The target was the phosphocarrier protein HPr from Gammaproteobacteria: MTSQLKTNLSNTSLLKTPLLKTSVSCEVVNIKGLHARAAARIVTTANQFDSTVTVTHKENIAPANSLIKLLTLNAPKGSVLVFDSEGDDCMQVSEALKILVTSGFDE

The starting nanobody, numbered sequentially along its chain, was: QVQLQESGGGLVQAGGSLRLSCAASGRTISNYNFGWYRQAPGKEREFVATILVFGIALYADSVKGRFTISRDNAKNTVYLQMNSLKPEDTAVYYCAARDGGRGRNIEDQDGMDYWGQGTQVTVSS

The predicted pose of the binder on its target:
């Protein structure tokens, strides 16, 4: 058990513990929006973590590990993306993706 | 194989600043995630900061706003700028690296592939 996991799981490890979840929203700020390079950077970033991540724009949902499905979100500059993350490192992946989006996908 | 060597540690008064460097050799560092960890006497080693691809930096709550991690891929070096130092920051600081592939929890020191030897930081009150 990693020290981070021990710290985050509390002393109730003998009971059934629900999987950690978080939801964060951020606005797309780069001129090209959620285009191919931006989507690839979401995939690469999300792959640094164990948590499962989905991305929502309006009524459309895509897994963060599918470049093609991310492109179908059709999210230009000004769009609000919602990242729903589930897993032990969900807080960390959510923070990382928020940083990526708010930096304009490092463009 | 990647070899890591920390430098820049020392003695500083509370409120002061230090900049730690982690020089990497053996391979280019552009595809690696880097972390800083610290271990105070009698305590377990703890996460301080990590820098991922695309310049994404994450920090332990105890150092947010005071410490900044950065990397210079041309120099194969990672830095930790430590400002507003407190006596509780006294520790041996270790640089660590992990292949930038998929991994569990980026704060998990057990997932690091390479470790430096450590550099002592002592903050006097």
């Amino acid at each position: 058990m990693t020290s981070q996991l021990k710290t985050n799981l509390s002393n109730t490890s003998l009971l059934k513990t629900p999987l950690l979840k978080t939801s964060v929203s951020c606005e797309v700020v780069n001129i090209k929006g959620l285009h191919a390079r931006a989507a690839a950077r979401i995939v690469t970033t999300a792959n640094q973590f164990d948590s499962t991540v989905t991305v929502t724009h309006k009524e459309n949902i895509a897994p963060a590990n599918s470049l093609i499905k991310l492109l179908t979100l059709n999210a230009p500059k000004g769009s609000v993306l919602v990242f729903d993350s589930e897993g032990d490192d969900c807080m960390q992946v959510s923070e990382a993706l928020k940083i990526l989006v708010t930096s304009g996908f490092d463009e | 194989q990647v070899q890591l060597q920390e430098s820049g540690g020392g003695l500083v008064q509370a409120g002061g600043s230090l900049r730690l460097s982690c020089a990497a050799s053996g391979r280019t560092i552009s595809n690696y995630n880097f972390g800083w960890y610290r271990q105070a006497p009698g305590k377990e080693r703890e996460f301080v900061a990590t820098i991922l691809v695309f310049g994404i930096a994450l920090y332990a709550d105890s150092v947010k706003g005071r410490f900044t991690i950065s990397r210079d891929n041309a120099k194969n070096t990672v830095y930790l700028q430590m400002n507003s130092l407190k006596p509780e920051d006294t520790a041996v600081y270790y640089c660590a690296a992990r292949d930038g592939g998929r991994g569990r929890n980026i704060e998990d020191q057990d997932g690091m592939d390479y470790w430096g030897q450590g550099t002592q930081v002592t903050v006097s009150s």

All structures and binding outcomes here were computed, and none was measured.

## Round 1: G103R

Computed against the starting design, G103R in CDR3 was flat for binding and was not kept. Glycine had only grazed target residues N47 through D50. Arginine rested against N47, but that extra contact brought no evident benefit.

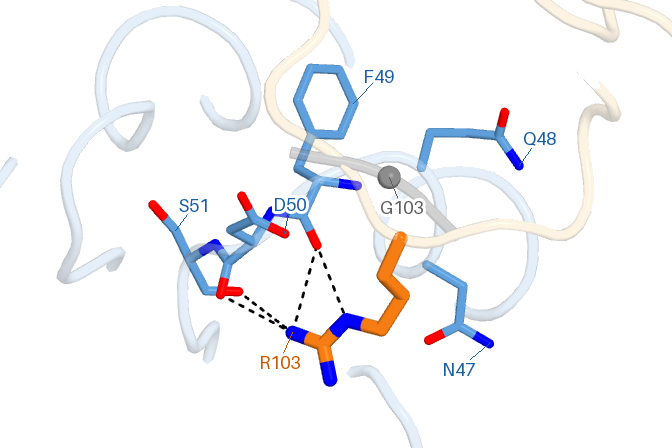
G103R beside target N47, Q48, F49, D50 and S51, with the old side chain gray, the new one orange and the target blue. Each close-up shows one of several predicted models, with close polar atoms joined by dashes; the text counts only contacts that most of the models share.

## Round 2: D108R

When D108R went into CDR3, predicted affinity rose, and this became the baseline. Neither residue held a steady contact with the target, so contacts did not explain the gain. Reversing the charge may have suited the acidic target surface around D88 and D89.

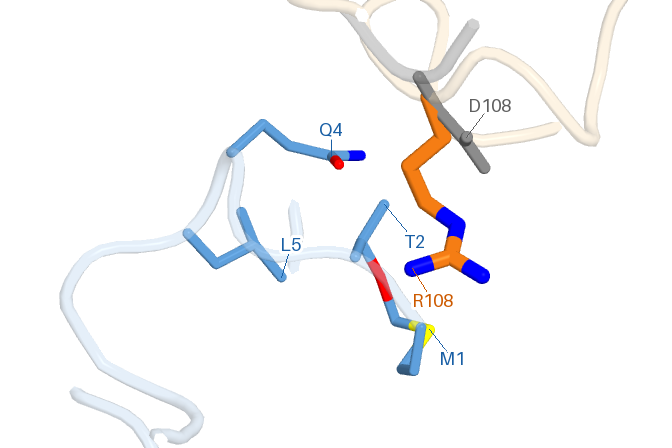
D108R with target M1, T2, Q4 and L5.

## Round 3: N33V

The predicted binding verdict on N33V in CDR1: improved, and the mutation was carried forward. Asparagine had hydrogen-bonded to target Q48, whereas valine packed against it. Q48 also gained packing and a backbone hydrogen bond from binder V53, plus a backbone-to-backbone bond with binder R104.

In exchange, binder G100 lost its bond to Q48, and binder F54 came away from target L100 and D106. The small nonpolar side chain probably let the surrounding loops settle better around Q48.

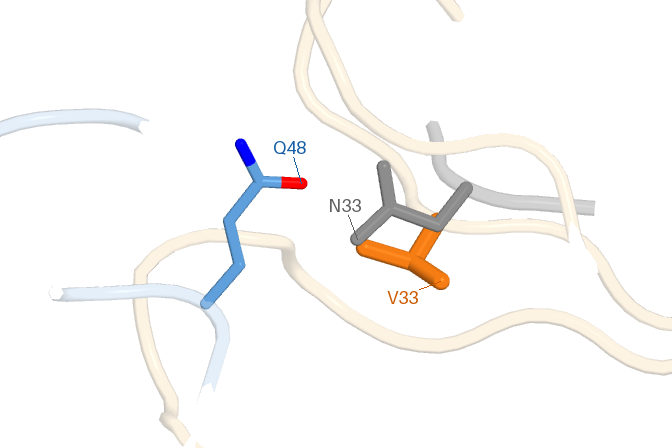
N33V next to target Q48.

## Round 4: F54M, G103Y, R104L

The binder was modified through F54M in CDR2 with G103Y and R104L in CDR3, and its predicted affinity fell sharply. Methionine preserved the packing against target R41 and T44. Tyrosine lay across target N47 through D50 but gave up glycine's backbone bond to N47, while leucine lost arginine's backbone bond to Q48.

Binder N105 and I106 also lost their hydrogen bonds to target Q92. The damage appeared to center on CDR3, though no single mutation could be blamed, and all were dropped.

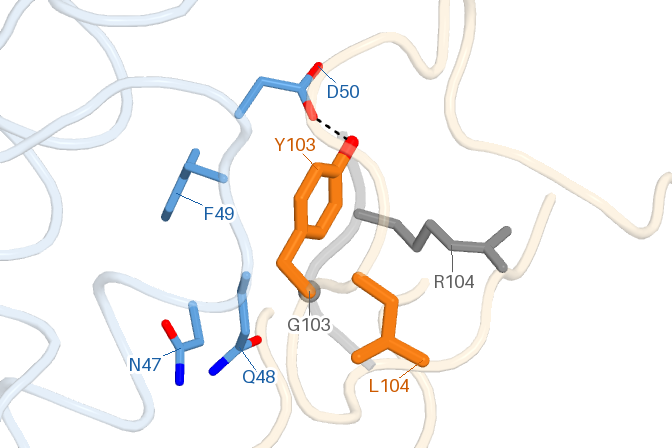
G103Y and R104L with target N47, Q48, F49 and D50.

## Round 5: R104L

Computed alone against the baseline, R104L was negative for binding and was discarded. The backbone bond to target Q48 survived, but target Q92 traded its hydrogen bonds with binder N105 and I106 for one with E107. Arginine may therefore have helped position the stretch of loop that followed it.

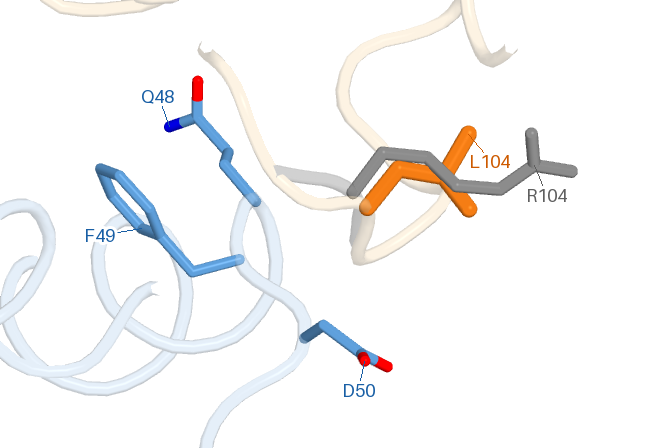
R104L beside target Q48, F49 and D50.

## Round 6: E107V

With E107V placed in CDR3, modelled affinity fell, so glutamate stayed. Valine packed against target Q92, which glutamate had only brushed, and the backbone bond from binder I106 switched from Q92 to target D89. The bonds from binder R104 to target Q48 and binder N105 to Q92 disappeared. The new packing apparently could not make up for the disturbed polar network.

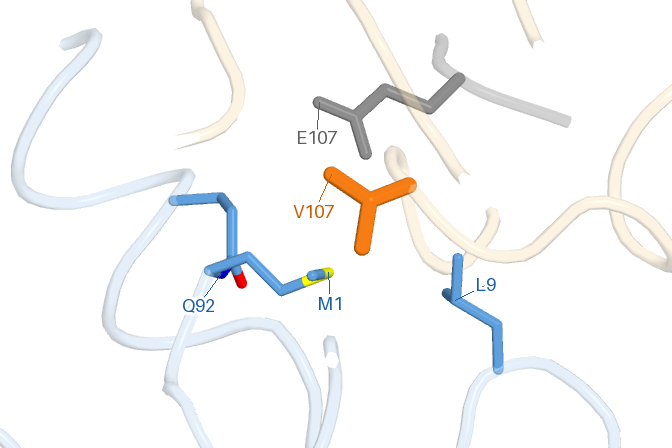
E107V with target M1, L9 and Q92.

## Round 7: V33Q, G100S, R102N

The computed verdict on V33Q in CDR1 with G100S and R102N in CDR3: much worse, and none was kept. Glutamine lost valine's close fit against target Q48. Serine, like glycine, hardly reached the target, and asparagine lost arginine's faint contact with target N47.

Binder L52 gained packing on Q48, but V53 lost its own, and R104 and N105 lost their bonds to target Q48 and Q92. This was consistent with V33 organizing the site, although the mutations were not separated.

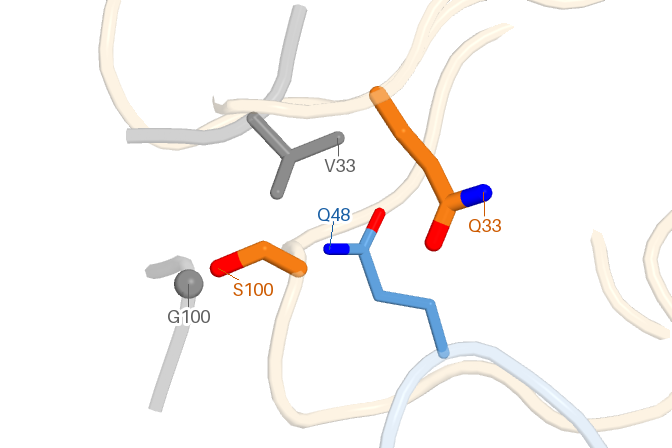
G100S and V33Q around target Q48.

## Round 8: F54I, R102G, R104L

F54I, R102G and R104L modified the binder together, and expected affinity dropped far below the baseline, which stood. Isoleucine only skimmed target R41 and T44, where phenylalanine had packed. Position 102 remained marginal, and position 104 lost its backbone bond to target Q48.

Binder I56 left target L100, binder L52 gained contact with Q48, and target Q92 switched partners as in round 5. Since R104L alone had cost less, the other mutations probably added to the harm.

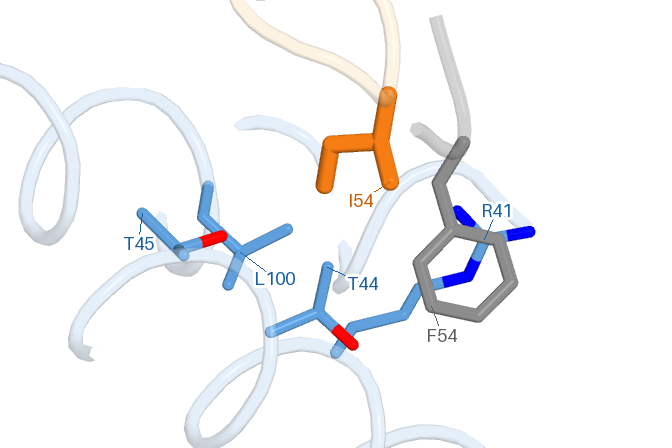
F54I with target R41, T44, T45 and L100.

## Round 9: G103M

Computed against the baseline, G103M was strongly negative for binding and was rejected. Methionine packed against target N47, F49 and D50, yet the backbone bonds from binder positions 103 and 104 to N47 and Q48 both vanished. Target Q92 again exchanged binder N105 and I106 for E107.

Glycine allows backbone shapes and close approaches that other residues resist. Arginine had been tolerated here in round 1, before these backbone bonds appeared, so glycine seemingly mattered once the loop lay this way.

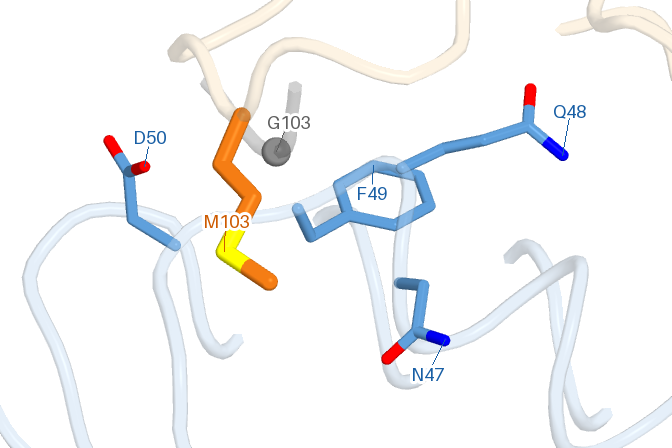
G103M beside target N47, Q48, F49 and D50.

## Round 10: R104V

When R104V was put into the binder, predicted affinity fell, and arginine was retained. Valine behaved like leucine in round 5: the backbone bond to target Q48 held, while target Q92 lost binder N105 and I106 and gained E107. Two nonpolar replacements with the same effect suggested that the long, charged side chain supported the loop's arrangement.

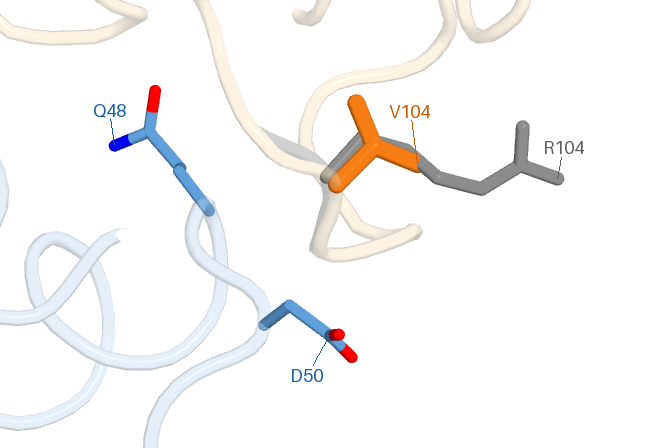
R104V with target Q48 and D50.

## Round 11: F54L, G101N, I106P

The modelled binding verdict on F54L in CDR2 with G101N and I106P in CDR3: improved, and all three joined the baseline. Leucine maintained the packing against target R41 and T44, and position 101 still only grazed target N47. Proline packed against target F49 and Q92 as isoleucine had, without the backbone bond to Q92.

Binder N105 moved its hydrogen bond from Q92 to target D88, and binder L58 lost contact with target A96. Proline may have stiffened a useful loop shape, but the gain could only be assigned to the set.

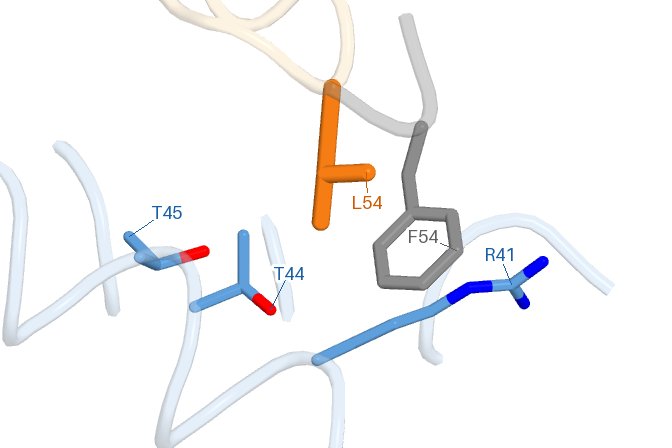
F54L beside target R41, T44 and T45.

## Round 12: V33L

The binder was altered through V33L, and its predicted affinity held steady, so valine remained. Leucine made only light contact with target Q48, and binder P106 stopped packing against target Q92. Binder L52 picked up contact with Q48, which perhaps compensated.

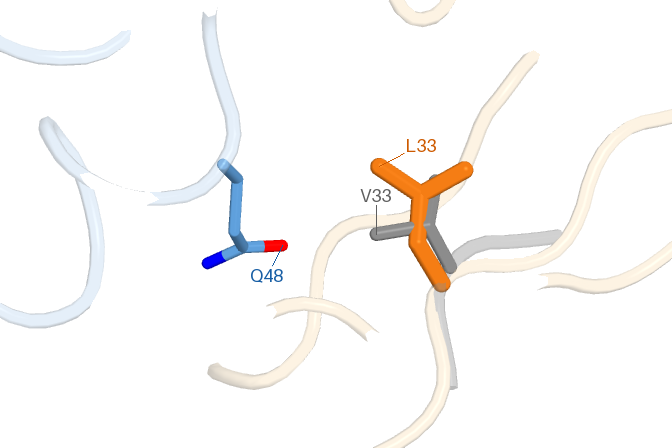
V33L next to target Q48.

## Round 13: R104L, E107A, R108S

Computed against the baseline, the CDR3 combination R104L, E107A and R108S was negative for binding and was set aside. Leucine kept the backbone bond to target Q48, but alanine lost the hydrogen bond and packing that glutamate by now made with target Q92. Serine lost arginine's slight contact with target D88, and binder N105 lost its bond there too. Removing these charged side chains plausibly loosened the loop, though their separate costs were unclear.

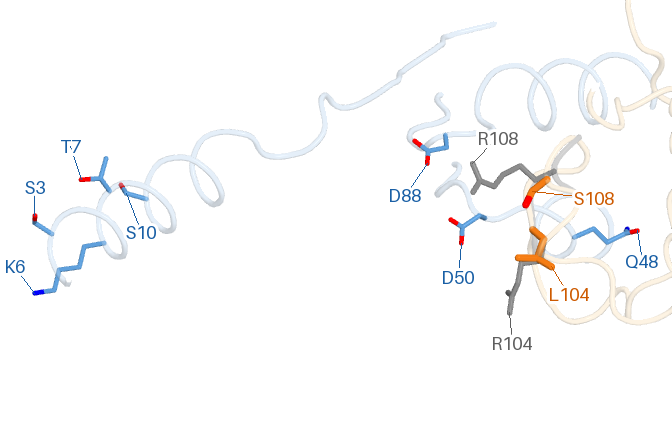
R104L and R108S with target residues including Q48, D50 and D88.

## Round 14: L52Y

Putting L52Y into CDR2 lowered predicted affinity steeply, and the baseline stood. Leucine had packed against target F49, and tyrosine touched both F49 and Q48. No lost contact explained the drop, but the large ring and its hydroxyl may have fitted poorly here.

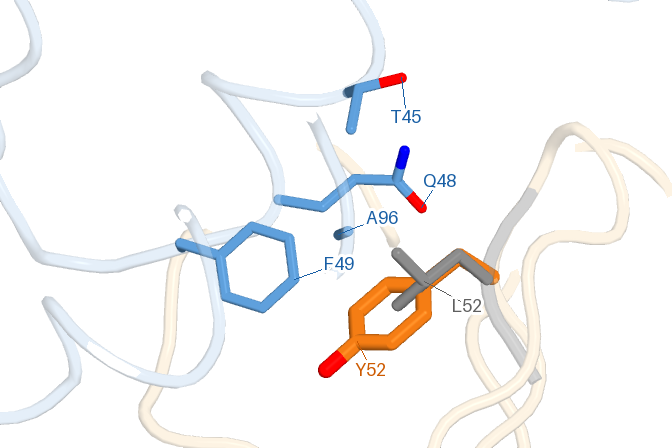
L52Y among target T45, Q48, F49 and A96.

## Round 15: L52Q

The predicted verdict on L52Q: worsened, so leucine stayed. Glutamine likewise added target Q48 to the existing F49 contact. A polar amide is costly to bury without hydrogen-bond partners, which could have made it a poorer neighbor for the F49 ring.

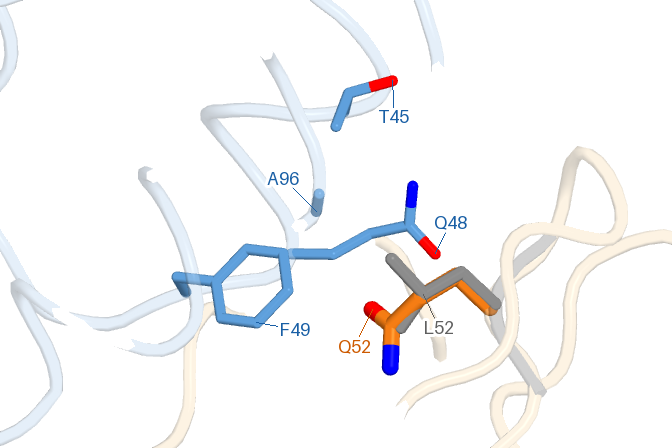
L52Q among target T45, Q48, F49 and A96.

## Round 16: D110S

CDR3 was modified through D110S, and computed affinity stayed about level, so the mutation was not adopted. Neither residue engaged the target steadily. Binder R108 gained a salt bridge to target D88, but exposed ion pairs often add little because they compete with water.

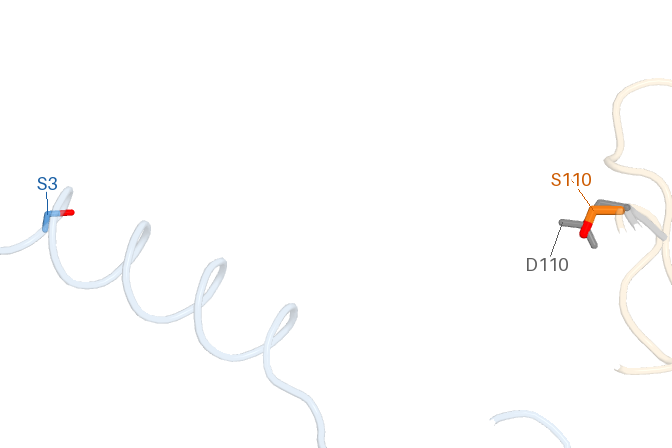
D110S with target S3.

## Round 17: L52I, R102N, R108G

Computed against the baseline, L52I with R102N and R108G was strongly negative for binding, and the set was dropped. Isoleucine reached target Q48 as well as F49, while binder V33 lost its packing on Q48. Position 102 stayed peripheral. Glycine removed arginine's light touch on target D88, and binder N105 lost its bond to that residue. Either disturbed region could have contributed.

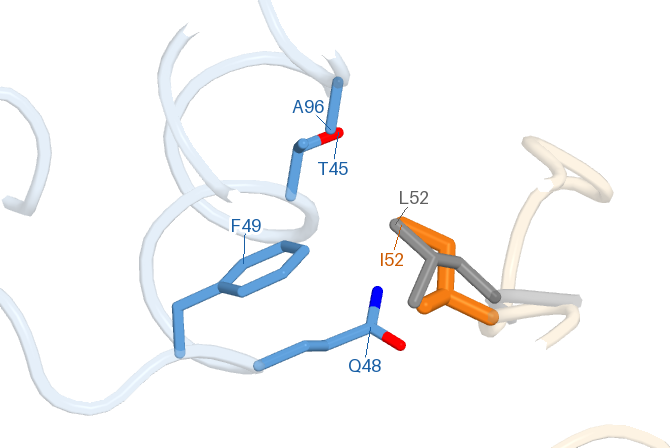
L52I among target T45, Q48, F49 and A96.

## The resulting design and what the target favored

The best design came from round 11, carried N33V, F54L, G101N, I106P and D108R, and was predicted to bind far better than the start, with a confidently modelled interface.

Its sequence was: QVQLQESGGGLVQAGGSLRLSCAASGRTISNYVFGWYRQAPGKEREFVATILVLGIALYADSVKGRFTISRDNAKNTVYLQMNSLKPEDTAVYYCAARDGNRGRNPERQDGMDYWGQGTQVTVSS

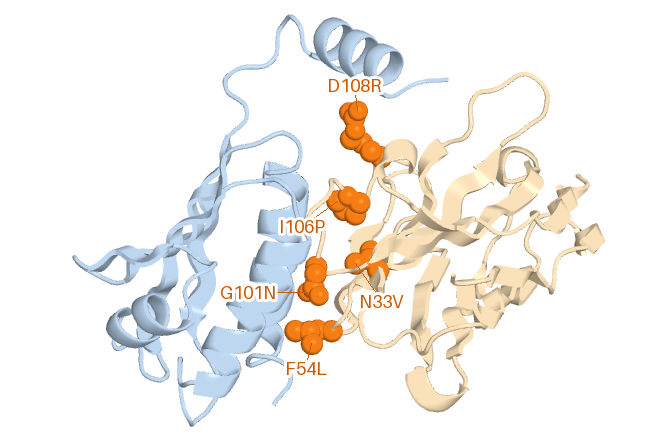
The final complex, with the target pale blue, the binder pale orange and the mutated side chains as orange spheres.

The predictions favored a binder built around target Q48 and F49. Q48 was met by an aliphatic residue at binder position 33, valine or leucine, and by hydrogen bonds from V53, R98 and R104. F49 was covered by nonpolar binder L52, L58 and P106. Nearby, binder L54 lay against target R41 and T44, and binder I56 against target A96, I99 and L100.

In CDR3, the models preferred G103 and R104, whose backbones paired with target N47 and Q48. They also favored polar N105 and E107 facing target D88, D89 and Q92, and arginine over aspartate at binder position 108.

The changes to avoid, by these predictions, were tyrosine or glutamine at binder position 52, bulk at 103 once its backbone was engaged, and nonpolar residues at 104 or 107. Added side-chain packing was generally a poor trade when it cost CDR3 its backbone pairing with the target.